# Reshaping a minibinder for a DUF4426 protein from Hahella

The target was a DUF4426 domain-containing protein from Hahella, possibly a single domain of it.

Target sequence: MKLFTTFFRSTFYSALVLLALTLVGRPALAEQKQVFGDYEIHYIALPTTILDPEVATRYELPRSKSTGFVNISVLKKQEDGSMRAVSAFIRGKVNNPVQQSRSLDFRRINEGDALYQIAQFWYSQGEVLTFQLEIQADPNQGPFSLRFHQELFPQ

The site spanned a face of β-strands, with neighbouring loops and helical segments, and mixed hydrophobic, polar and charged side chains. The binder had 80 residues.

Starting sequence: ELEEKFKELRRKMSPPKMIQAFYIALFQGIFGKGRSSSREAVRRQLRRQGNLNEEEAELFLKLYENMSPEEFRKYFLRNQ

Predicted structure:
Amino acid sequence: MKLFTTFFRSTFYSALVLLALTLVGRPALAEQKQVFGDYEIHYIALPTTILDPEVATRYELPRSKSTGFVNISVLKKQEDGSMRAVSAFIRGKVNNPVQQSRSLDFRRINEGDALYQIAQFWYSQGEVLTFQLEIQADPNQGPFSLRFHQELFPQ
Amino acid sequence: ELEEKFKELRRKMSPPKMIQAFYIALFQGIFGKGRSSSREAVRRQLRRQGNLNEEEAELFLKLYENMSPEEFRKYFLRNQ
């Protein structure tokens, strides 16, 4: 009786661990993008110190040892299989490891066929940052929920 | 020529890694005309921020010397 119960509990915990590993492993395999139906969302966070001065000016991202930026690109799959950049309403925040939270203020940057939505934020080196975003790109779906972690290396 | 180099890149790198490498290169200002960041500085960021291994980073860097951001997006988005 007790051995049988212990066996089922061990199998249950193994299934939970496999499920959790699947979820965690997916960020490692699918990092920097997430798919929602016909939408593909590219995301990356970088320190502003890596920006070339011309790029920093063009994208209005002042370089600082204490700031980073997050780029969100929302793409929609077309009938021919190509991806087209689309505008979205993006809300969200970034948290540091001690749960200090900052709201992200996204603005749009058009570069020909590309559309980047960028928000700047403060951070301290060595912090693993957690981003929590809601993306409204489709009137019939959403908002899409996007959560990811990123550590930034100023140089 | 660019198409053949791009096909090689796609065979060696997953689409998420290519997307990550593209944005790192874009924001470091190294596409096309040989902008300011050194090749070694970009390779370091591709390894650290992009999680590219040495072969992947080197293959990507060979392409940035001959490709604009628009050309990269064109080949990448059309071949997804």

Structures and outcomes alike were computed, so every effect on binding was a presumably sensible estimate and never a measurement. Each mutant carried swaps in the binder and was compared with the incumbent, the best design up to that point.

## Threonine in place of Gln45, tyrosine in place of Gln49

In the binder's third helix, Gln45 lay against target Ile50 and Gln49 against target Leu46. The mutant came out far ahead in the prediction and became the incumbent.

The pose shifted. Thr45 made only glancing contact, but Tyr49 settled against target Leu46, Pro47 and Leu152. It hydrogen-bonded to the backbone of target Phe153 and, through its own backbone, to target Gln32. A broad ring with a polar tip plausibly suited this hydrophobic patch bordered by backbone, though neither swap was tested alone.

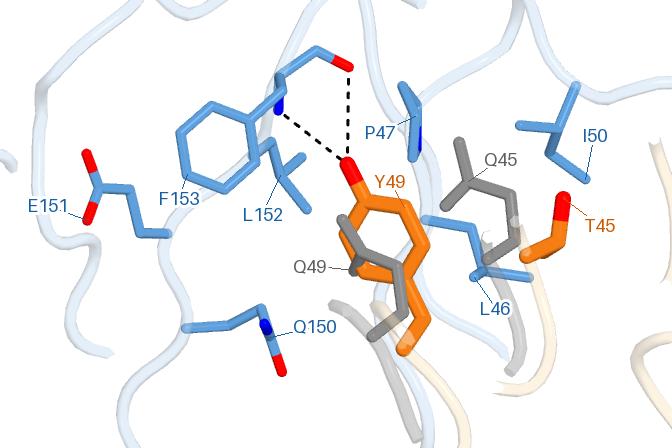
Tyrosine in place of Gln49 and threonine in place of Gln45 (old gray, new orange), beside target Leu46, Pro47, Ile50 and Leu152 (blue). These views use one predicted model apiece and draw its polar contacts as dashes; only those that persist from model to model count as bonds in the text.

## Lysine in place of Leu26, methionine in place of Gln28, asparagine in place of Gln80

In the second helix, Leu26 touched target Tyr116, and Gln28 hydrogen-bonded to the backbone of target Ile50. Terminal Gln80 grazed target Gly81 and Met83. The prediction put this mutant ahead, and all three swaps were kept.

Lys26 retained the tyrosine contact and added salt bridges to target Glu111 and Asp113, a likely source of the gain. Met28 rested on target Ile50, while Asn80 had no lasting partner.

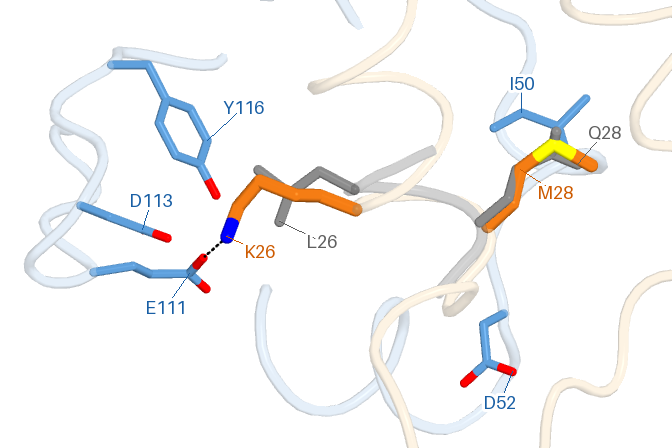
Lysine in place of Leu26 and methionine in place of Gln28, near target Ile50, Glu111 and Asp113.

## Alanine in place of Pro16, isoleucine in place of Tyr23, phenylalanine in place of Lys26, serine in place of Met28

Along the second helix, Pro16 met target Glu31, Lys33 and His42, and Tyr23 met target Asn71, Ser73 and Tyr116. Lys26 and Met28 sat as just described. The mutant came out about level, and the incumbent stayed.

Ile23 reached target Ile44 and Phe26 reached target Tyr59, so new hydrophobic contact may have offset the lost polar bonds.

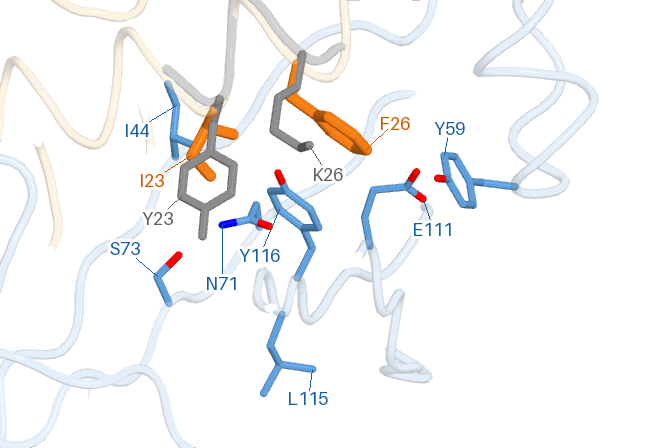
Isoleucine in place of Tyr23 and phenylalanine in place of Lys26, near target Ile44, Tyr59 and Tyr116.

## Valine in place of Phe22, glutamine in place of Phe27, alanine in place of Leu77

Phe22 touched target Ala114, and Phe27, also in the second helix, nestled among target Leu51, Phe69, Asn71 and Tyr116. Fifth-helix Leu77 brushed target Asp113. The prediction was roughly a tie, so nothing was adopted.

In a shifted pose, Val22 and Ala77 lacked steady contacts. Gln27 kept a backbone bond to target Asp52 and hydrogen-bonded to target Tyr59, perhaps compensating for the missing ring.

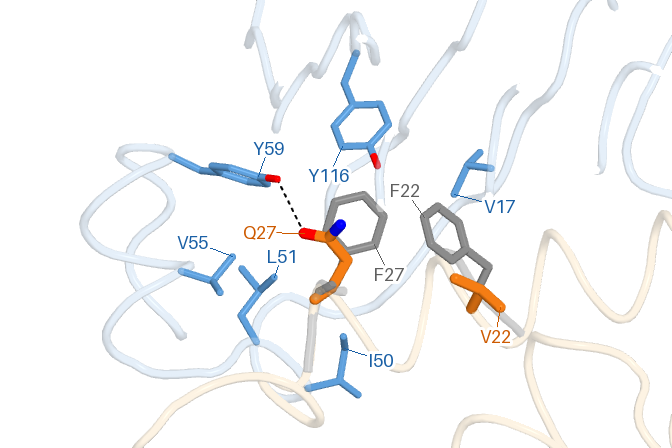
Glutamine in place of Phe27 and valine in place of Phe22, near target Leu51 and Tyr59, with the old binder laid onto the new pose.

## Serine in place of Gln20, methionine in place of Arg73

Second-helix Gln20 hydrogen-bonded to the target backbone at Gln32 and Tyr43, and fifth-helix Arg73 paired with target Asp113. This mutant came out ahead and took over as incumbent.

Ser20 bonded to target Gln32, Met73 lay on target Asp113 and Ala114, and binder Leu77 gained contact with target Leu75 and Met83. Closer seating of the fifth helix may have outweighed the lost salt bridge.

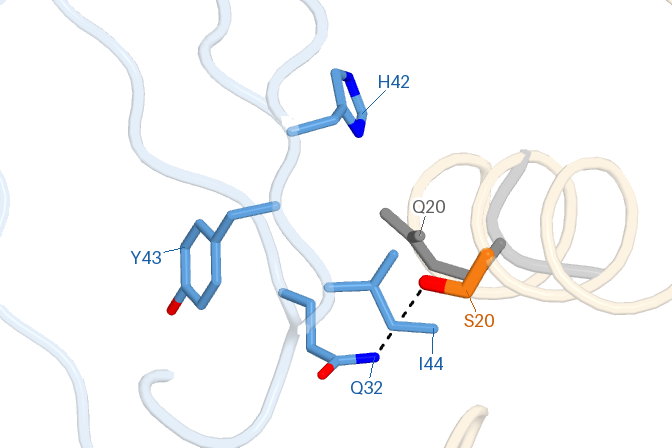
Serine in place of Gln20, beside target Gln32, Tyr43 and Ile44.

## Phenylalanine in place of Tyr23, glutamate in place of Arg48 and Leu77, arginine in place of Phe76

Tyr23 and Leu77 held the contacts already described, third-helix Arg48 engaged target Phe153 and Gln155, and Phe76 skimmed target Leu75. The combination fell behind in the prediction.

Phe23 found additional hydrophobic neighbours, but Glu48 and Arg76 hardly reached the target. Glu77 lost the leucine's packing and sat near target Asp113, suggesting repulsion between like charges.

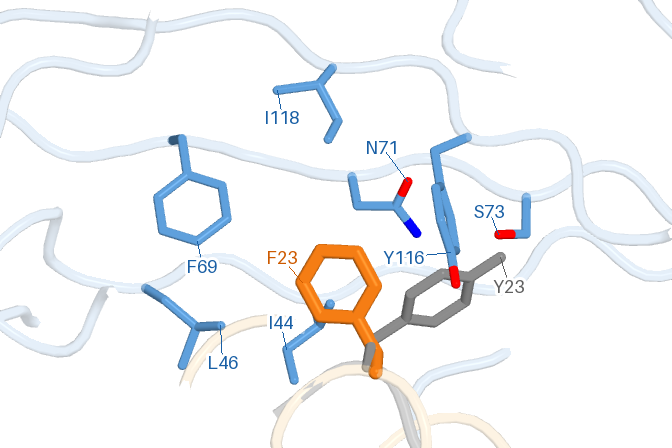
Phenylalanine in place of Tyr23, among target Ile44, Phe69 and Tyr116.

## Alanine in place of Pro16, valine in place of Tyr23

Pro16 leaned on target Glu31 and Lys33, and Tyr23 on target Asn71, Ser73 and Tyr116. Mutant and incumbent finished about even, and the incumbent remained.

Ala16 kept both partners, while Val23 touched target Ile44 and Asn71. A ring was apparently dispensable here.

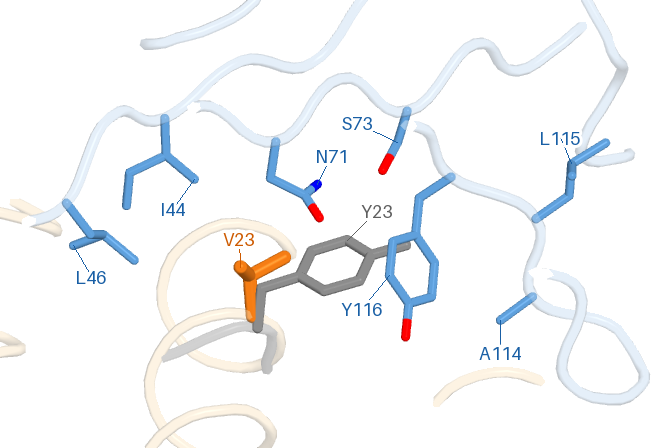
Valine in place of Tyr23, near target Ile44 and Asn71.

## Valine in place of Ile19, glutamine in place of Tyr23, arginine in place of Lys26, methionine in place of Arg48

The old residues' target partners included, in order, His42, Ser73, Glu111 and Gln155. This mutant came out behind.

Val19 and Arg26 kept their partners, and Gln23 hydrogen-bonded to target Asn71 and Ser73. Met48, however, lost the bond to the backbone of target Gln155, and the fifth helix lost contact with target Asp113. Either loss could have contributed.

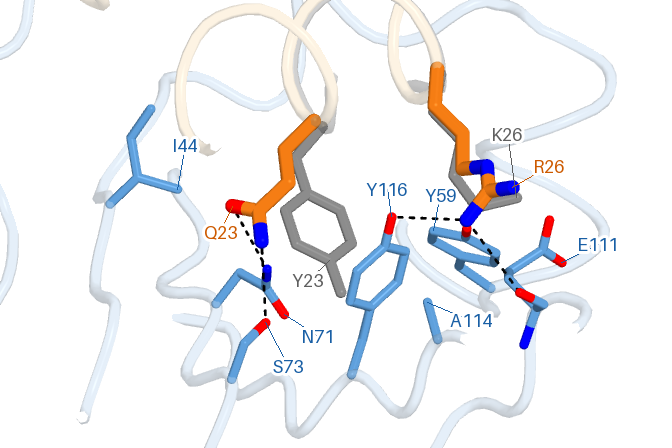
Arginine in place of Lys26 and glutamine in place of Tyr23, near target Asn71, Ser73 and Glu111.

## Lysine in place of Arg10, alanine in place of Pro16

First-helix Arg10 had no regular partner, whereas Pro16 touched target Glu31 and Lys33. The prediction was essentially unchanged, and neither swap was kept. The new residues reproduced this pattern, suggesting tolerant positions.

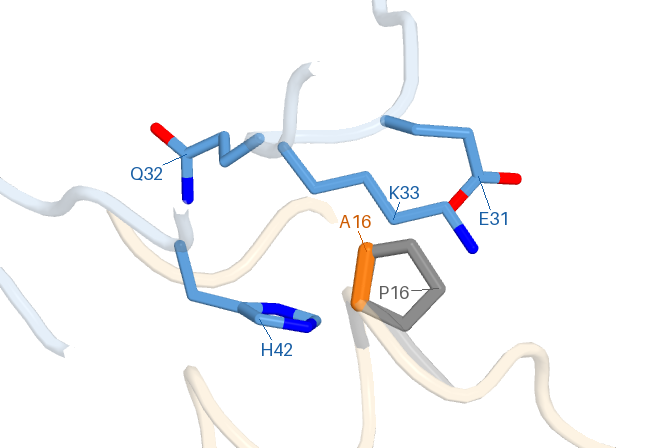
Alanine in place of Pro16, beside target Glu31 and Lys33.

## Histidine in place of Tyr23, aspartate in place of Arg78

Tyr23 covered target Asn71, Ser73 and Tyr116, while fifth-helix Arg78 grazed target Ser82. The pair came out behind in the prediction.

His23 kept those neighbours, hydrogen-bonding to the serine, and Asp78 remained peripheral. Binder Arg48 lost its bond to target Gln155, but the contacts offered no clear explanation.

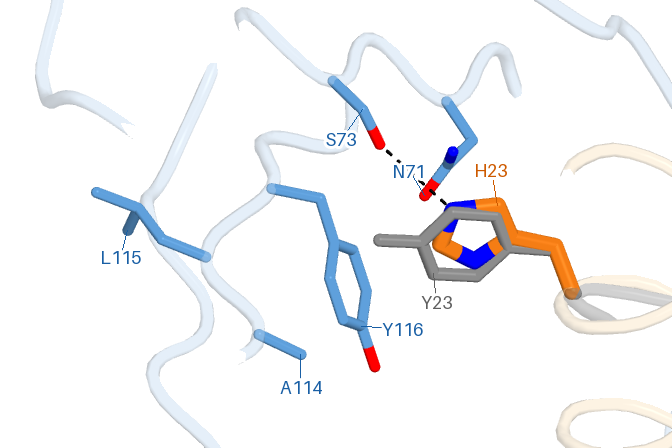
Histidine in place of Tyr23, near target Asn71, Ser73 and Tyr116.

## Arginine in place of Pro16, phenylalanine in place of Lys26, lysine in place of Phe27, asparagine in place of Arg78

Pro16 adjoined target Lys33, Lys26 paired with target Glu111, and Arg78 was peripheral. Phe27 occupied the pocket lined by target Leu51, Tyr59 and Phe69. The mutant landed far behind.

The binder adopted a different pose, with Lys27 bonding to target Gln150, Arg16 near the like charge of target Arg63, and Phe26 and Asn78 largely disengaged. The cost of burying lysine may have driven the move.

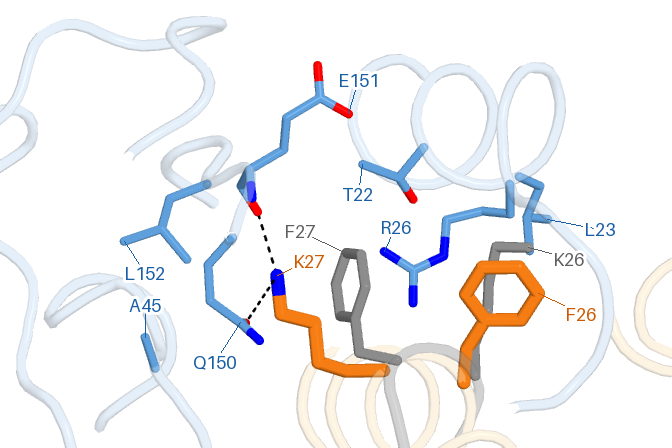
Lysine in place of Phe27 and phenylalanine in place of Lys26, near target Thr22, Arg26 and Gln150, with the old binder laid onto the new pose.

## Leucine in place of Lys26, phenylalanine in place of Leu77

Lys26 formed a salt bridge with target Glu111, and Leu77 shared a backbone hydrogen bond with target Met83. The prediction placed the mutant behind.

Both bonds vanished, although Leu26 still touched target Tyr116 and Phe77 touched target Leu75 and Met83. An earlier mutant had lost the bridge without net cost, so the bulkier Phe77 may have shared the blame.

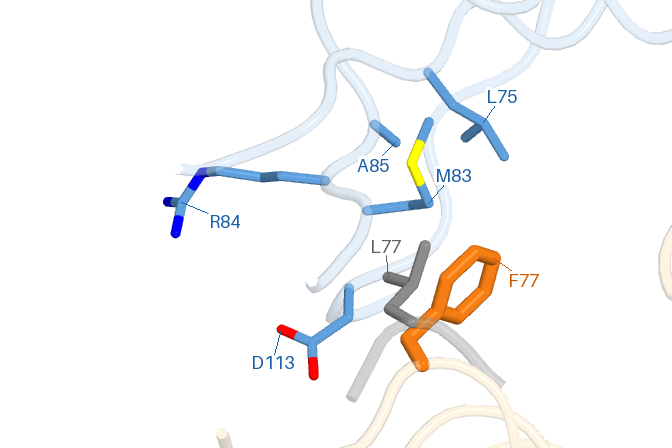
Phenylalanine in place of Leu77, beside target Leu75 and Met83.

## Arginine in place of Phe27, aspartate in place of Lys33, phenylalanine in place of Tyr49, glutamate in place of Leu77

Phe27 filled its pocket, Tyr49 bonded to target Phe153, and Leu77 lay on target Met83. The binder's own Lys33, in a loop, had no steady partner. This mutant came out far behind.

It could not be placed reliably on the target, leaving no contacts to interpret. Introducing charges at two hydrophobic contacts was a plausible cause.

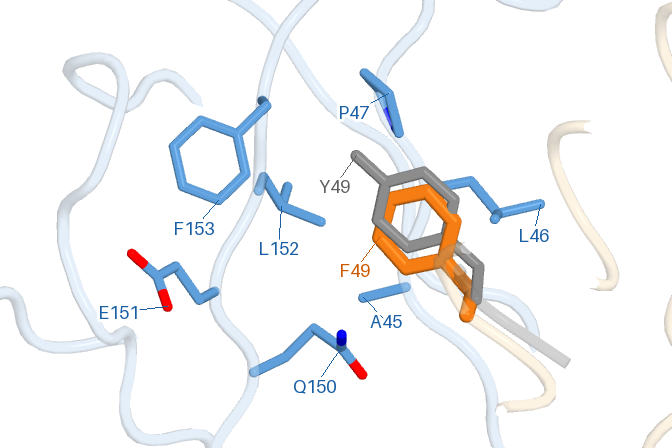
Phenylalanine in place of Tyr49, with target Leu46, Pro47 and Leu152.

## Phenylalanine in place of Ser20, proline in place of Arg48

Ser20 hydrogen-bonded to target Gln32, and Arg48 engaged target Phe153 and Gln155. In the prediction, the mutant fell far behind.

Phe20 pressed against target Gln32 and Ile44, Pro48 lost contact, and binder Tyr49 lost its backbone bond to target Gln32. The ring may have crowded this junction, or proline may have distorted the third helix.

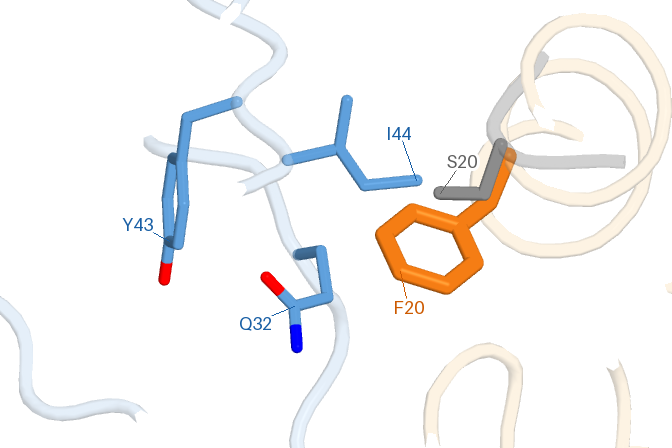
Phenylalanine in place of Ser20, beside target Gln32 and Ile44.

## Methionine in place of Ile19, glycine in place of Met28 and Asn51, lysine in place of Ser38

Ile19 touched target His42, Met28 touched target Ile50, and loop residue Asn51 bonded to the backbone of target Ala30. Third-helix Ser38 lacked a steady partner. The mutant came out ahead, and all four swaps were carried forward.

Met19 kept the histidine contact, while the glycines offered little. Lys38 formed a new salt bridge with target Asp52, an appealing explanation that no mutant isolated.

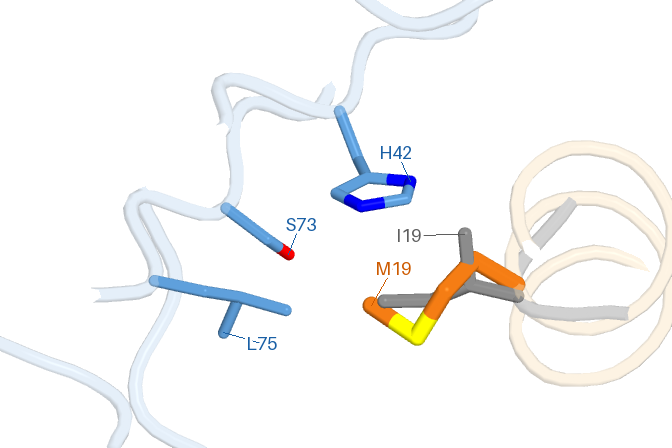
Methionine in place of Ile19, near target His42, Ser73 and Leu75.

## Alanine in place of Pro16 and Gly50, valine in place of Tyr23

Pro16 lay along target Glu31 to Lys33, Tyr23 hydrogen-bonded to target Ser73, and third-helix Gly50 brushed target Gln32. The result was about level, leaving the incumbent standing.

Ala16 kept only target Glu31, and Ala50 stayed marginal. Val23 again reached target Ile44, perhaps balancing the lost hydrogen bond.

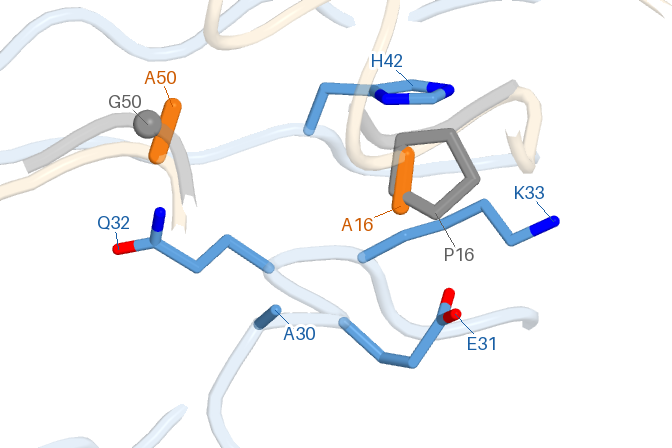
Alanine in place of Pro16 and Gly50, near target Glu31 and Gln32.

## Valine in place of Phe27, methionine in place of Thr45, aspartate in place of Gly50, glutamine in place of Arg78

Phe27 sat in its pocket and Thr45 on target Ile50, while Gly50 and Arg78 made faint contacts. The prediction left this mutant far behind.

Met45 extended to target Pro47, Asp50 bonded to target Gln32, and Gln78 was free. Val27 kept target Leu51 and Phe69 but lost target Tyr59, Asn71 and Tyr116, suggesting an underfilled pocket.

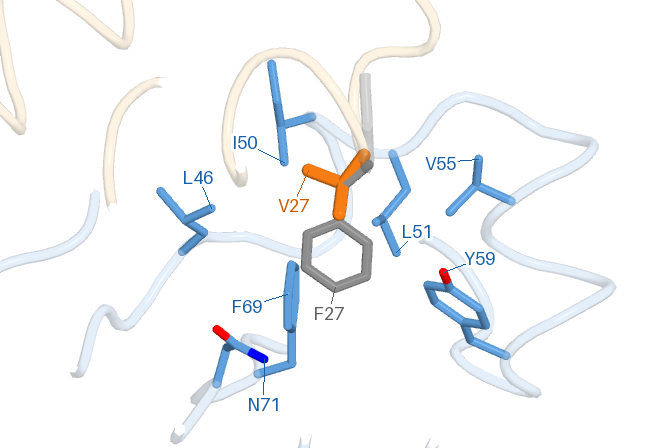
Valine in place of Phe27, among target Leu51, Tyr59 and Phe69.

## Phenylalanine in place of Met19, arginine in place of Phe27

Met19 rested on target His42, and Phe27 occupied the pocket beside target Leu51. The mutant came out far behind, with no dependable pose. Both mutants carrying Arg27 ended this way, hinting that the pocket could not accommodate its charge.

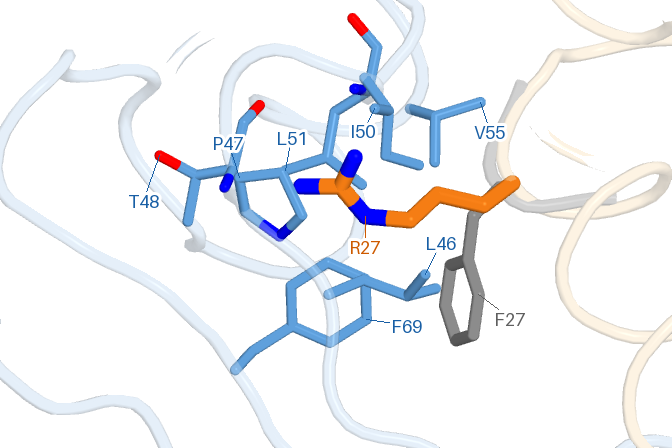
Arginine in place of Phe27, near target Leu51 and Phe69, with the mutant laid onto the earlier pose.

## Phenylalanine in place of Met19, tyrosine in place of Ser20

Met19 contacted target His42, and Ser20 bonded to target Gln32. This pair finished far behind in the prediction.

Phe19 touched target His42 and Ser73, and Tyr20 lay against target Gln32 and Ile44. As with Phe20, binder Tyr49 lost its backbone bond to target Gln32, strengthening the case for crowding.

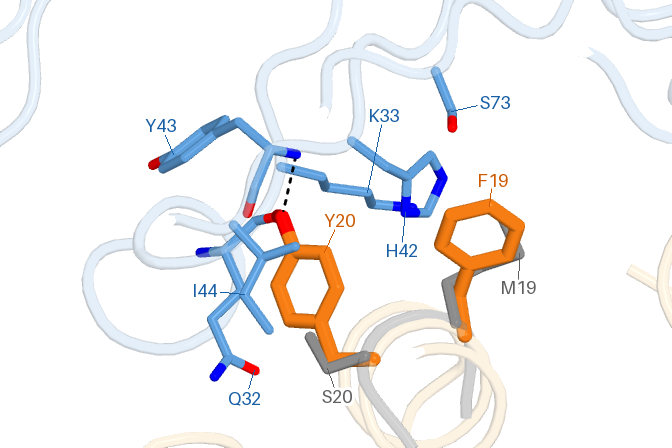
Tyrosine in place of Ser20 and phenylalanine in place of Met19, near target Gln32, His42 and Ile44.

## The final design and what the target wanted

The best design was the mutant that introduced Met19, Gly28, Lys38 and Gly51, having inherited Ser20, Lys26, Thr45, Tyr49, Met73 and Asn80. It came out far ahead of the start, with a confidently predicted interface.

Final sequence: ELEEKFKELRRKMSPPKMMSAFYIAKFGGIFGKGRSSKREAVRRTLRRYGGLNEEEAELFLKLYENMSPEEFMKYFLRNN

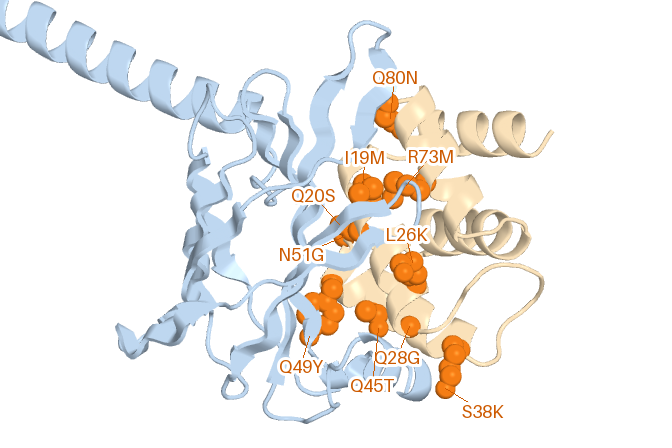
The final complex, with the target pale blue, the binder pale orange and side chains differing from the start as orange spheres.

The predictions favored two aromatic anchors on the binder: Phe27 among target Leu51, Tyr59 and Phe69, and Tyr49 across target Leu46, Pro47 and Leu152. Around them, they favored lysines at binder positions 26 and 38 facing target Glu111 and Asp52, a small polar residue at 20 beside target Gln32, and Met73 and Leu77 seating the fifth helix. Binder position 16 tolerated alanine, and position 23 tolerated valine or isoleucine.

They disfavored designs with a positive charge or valine at binder position 27, although glutamine there came out level. Designs with a ring at 20, glutamate or phenylalanine at 77, or a replacement for Arg48 also fell behind. Because every mutant combined swaps, each of these preferences remained an inference.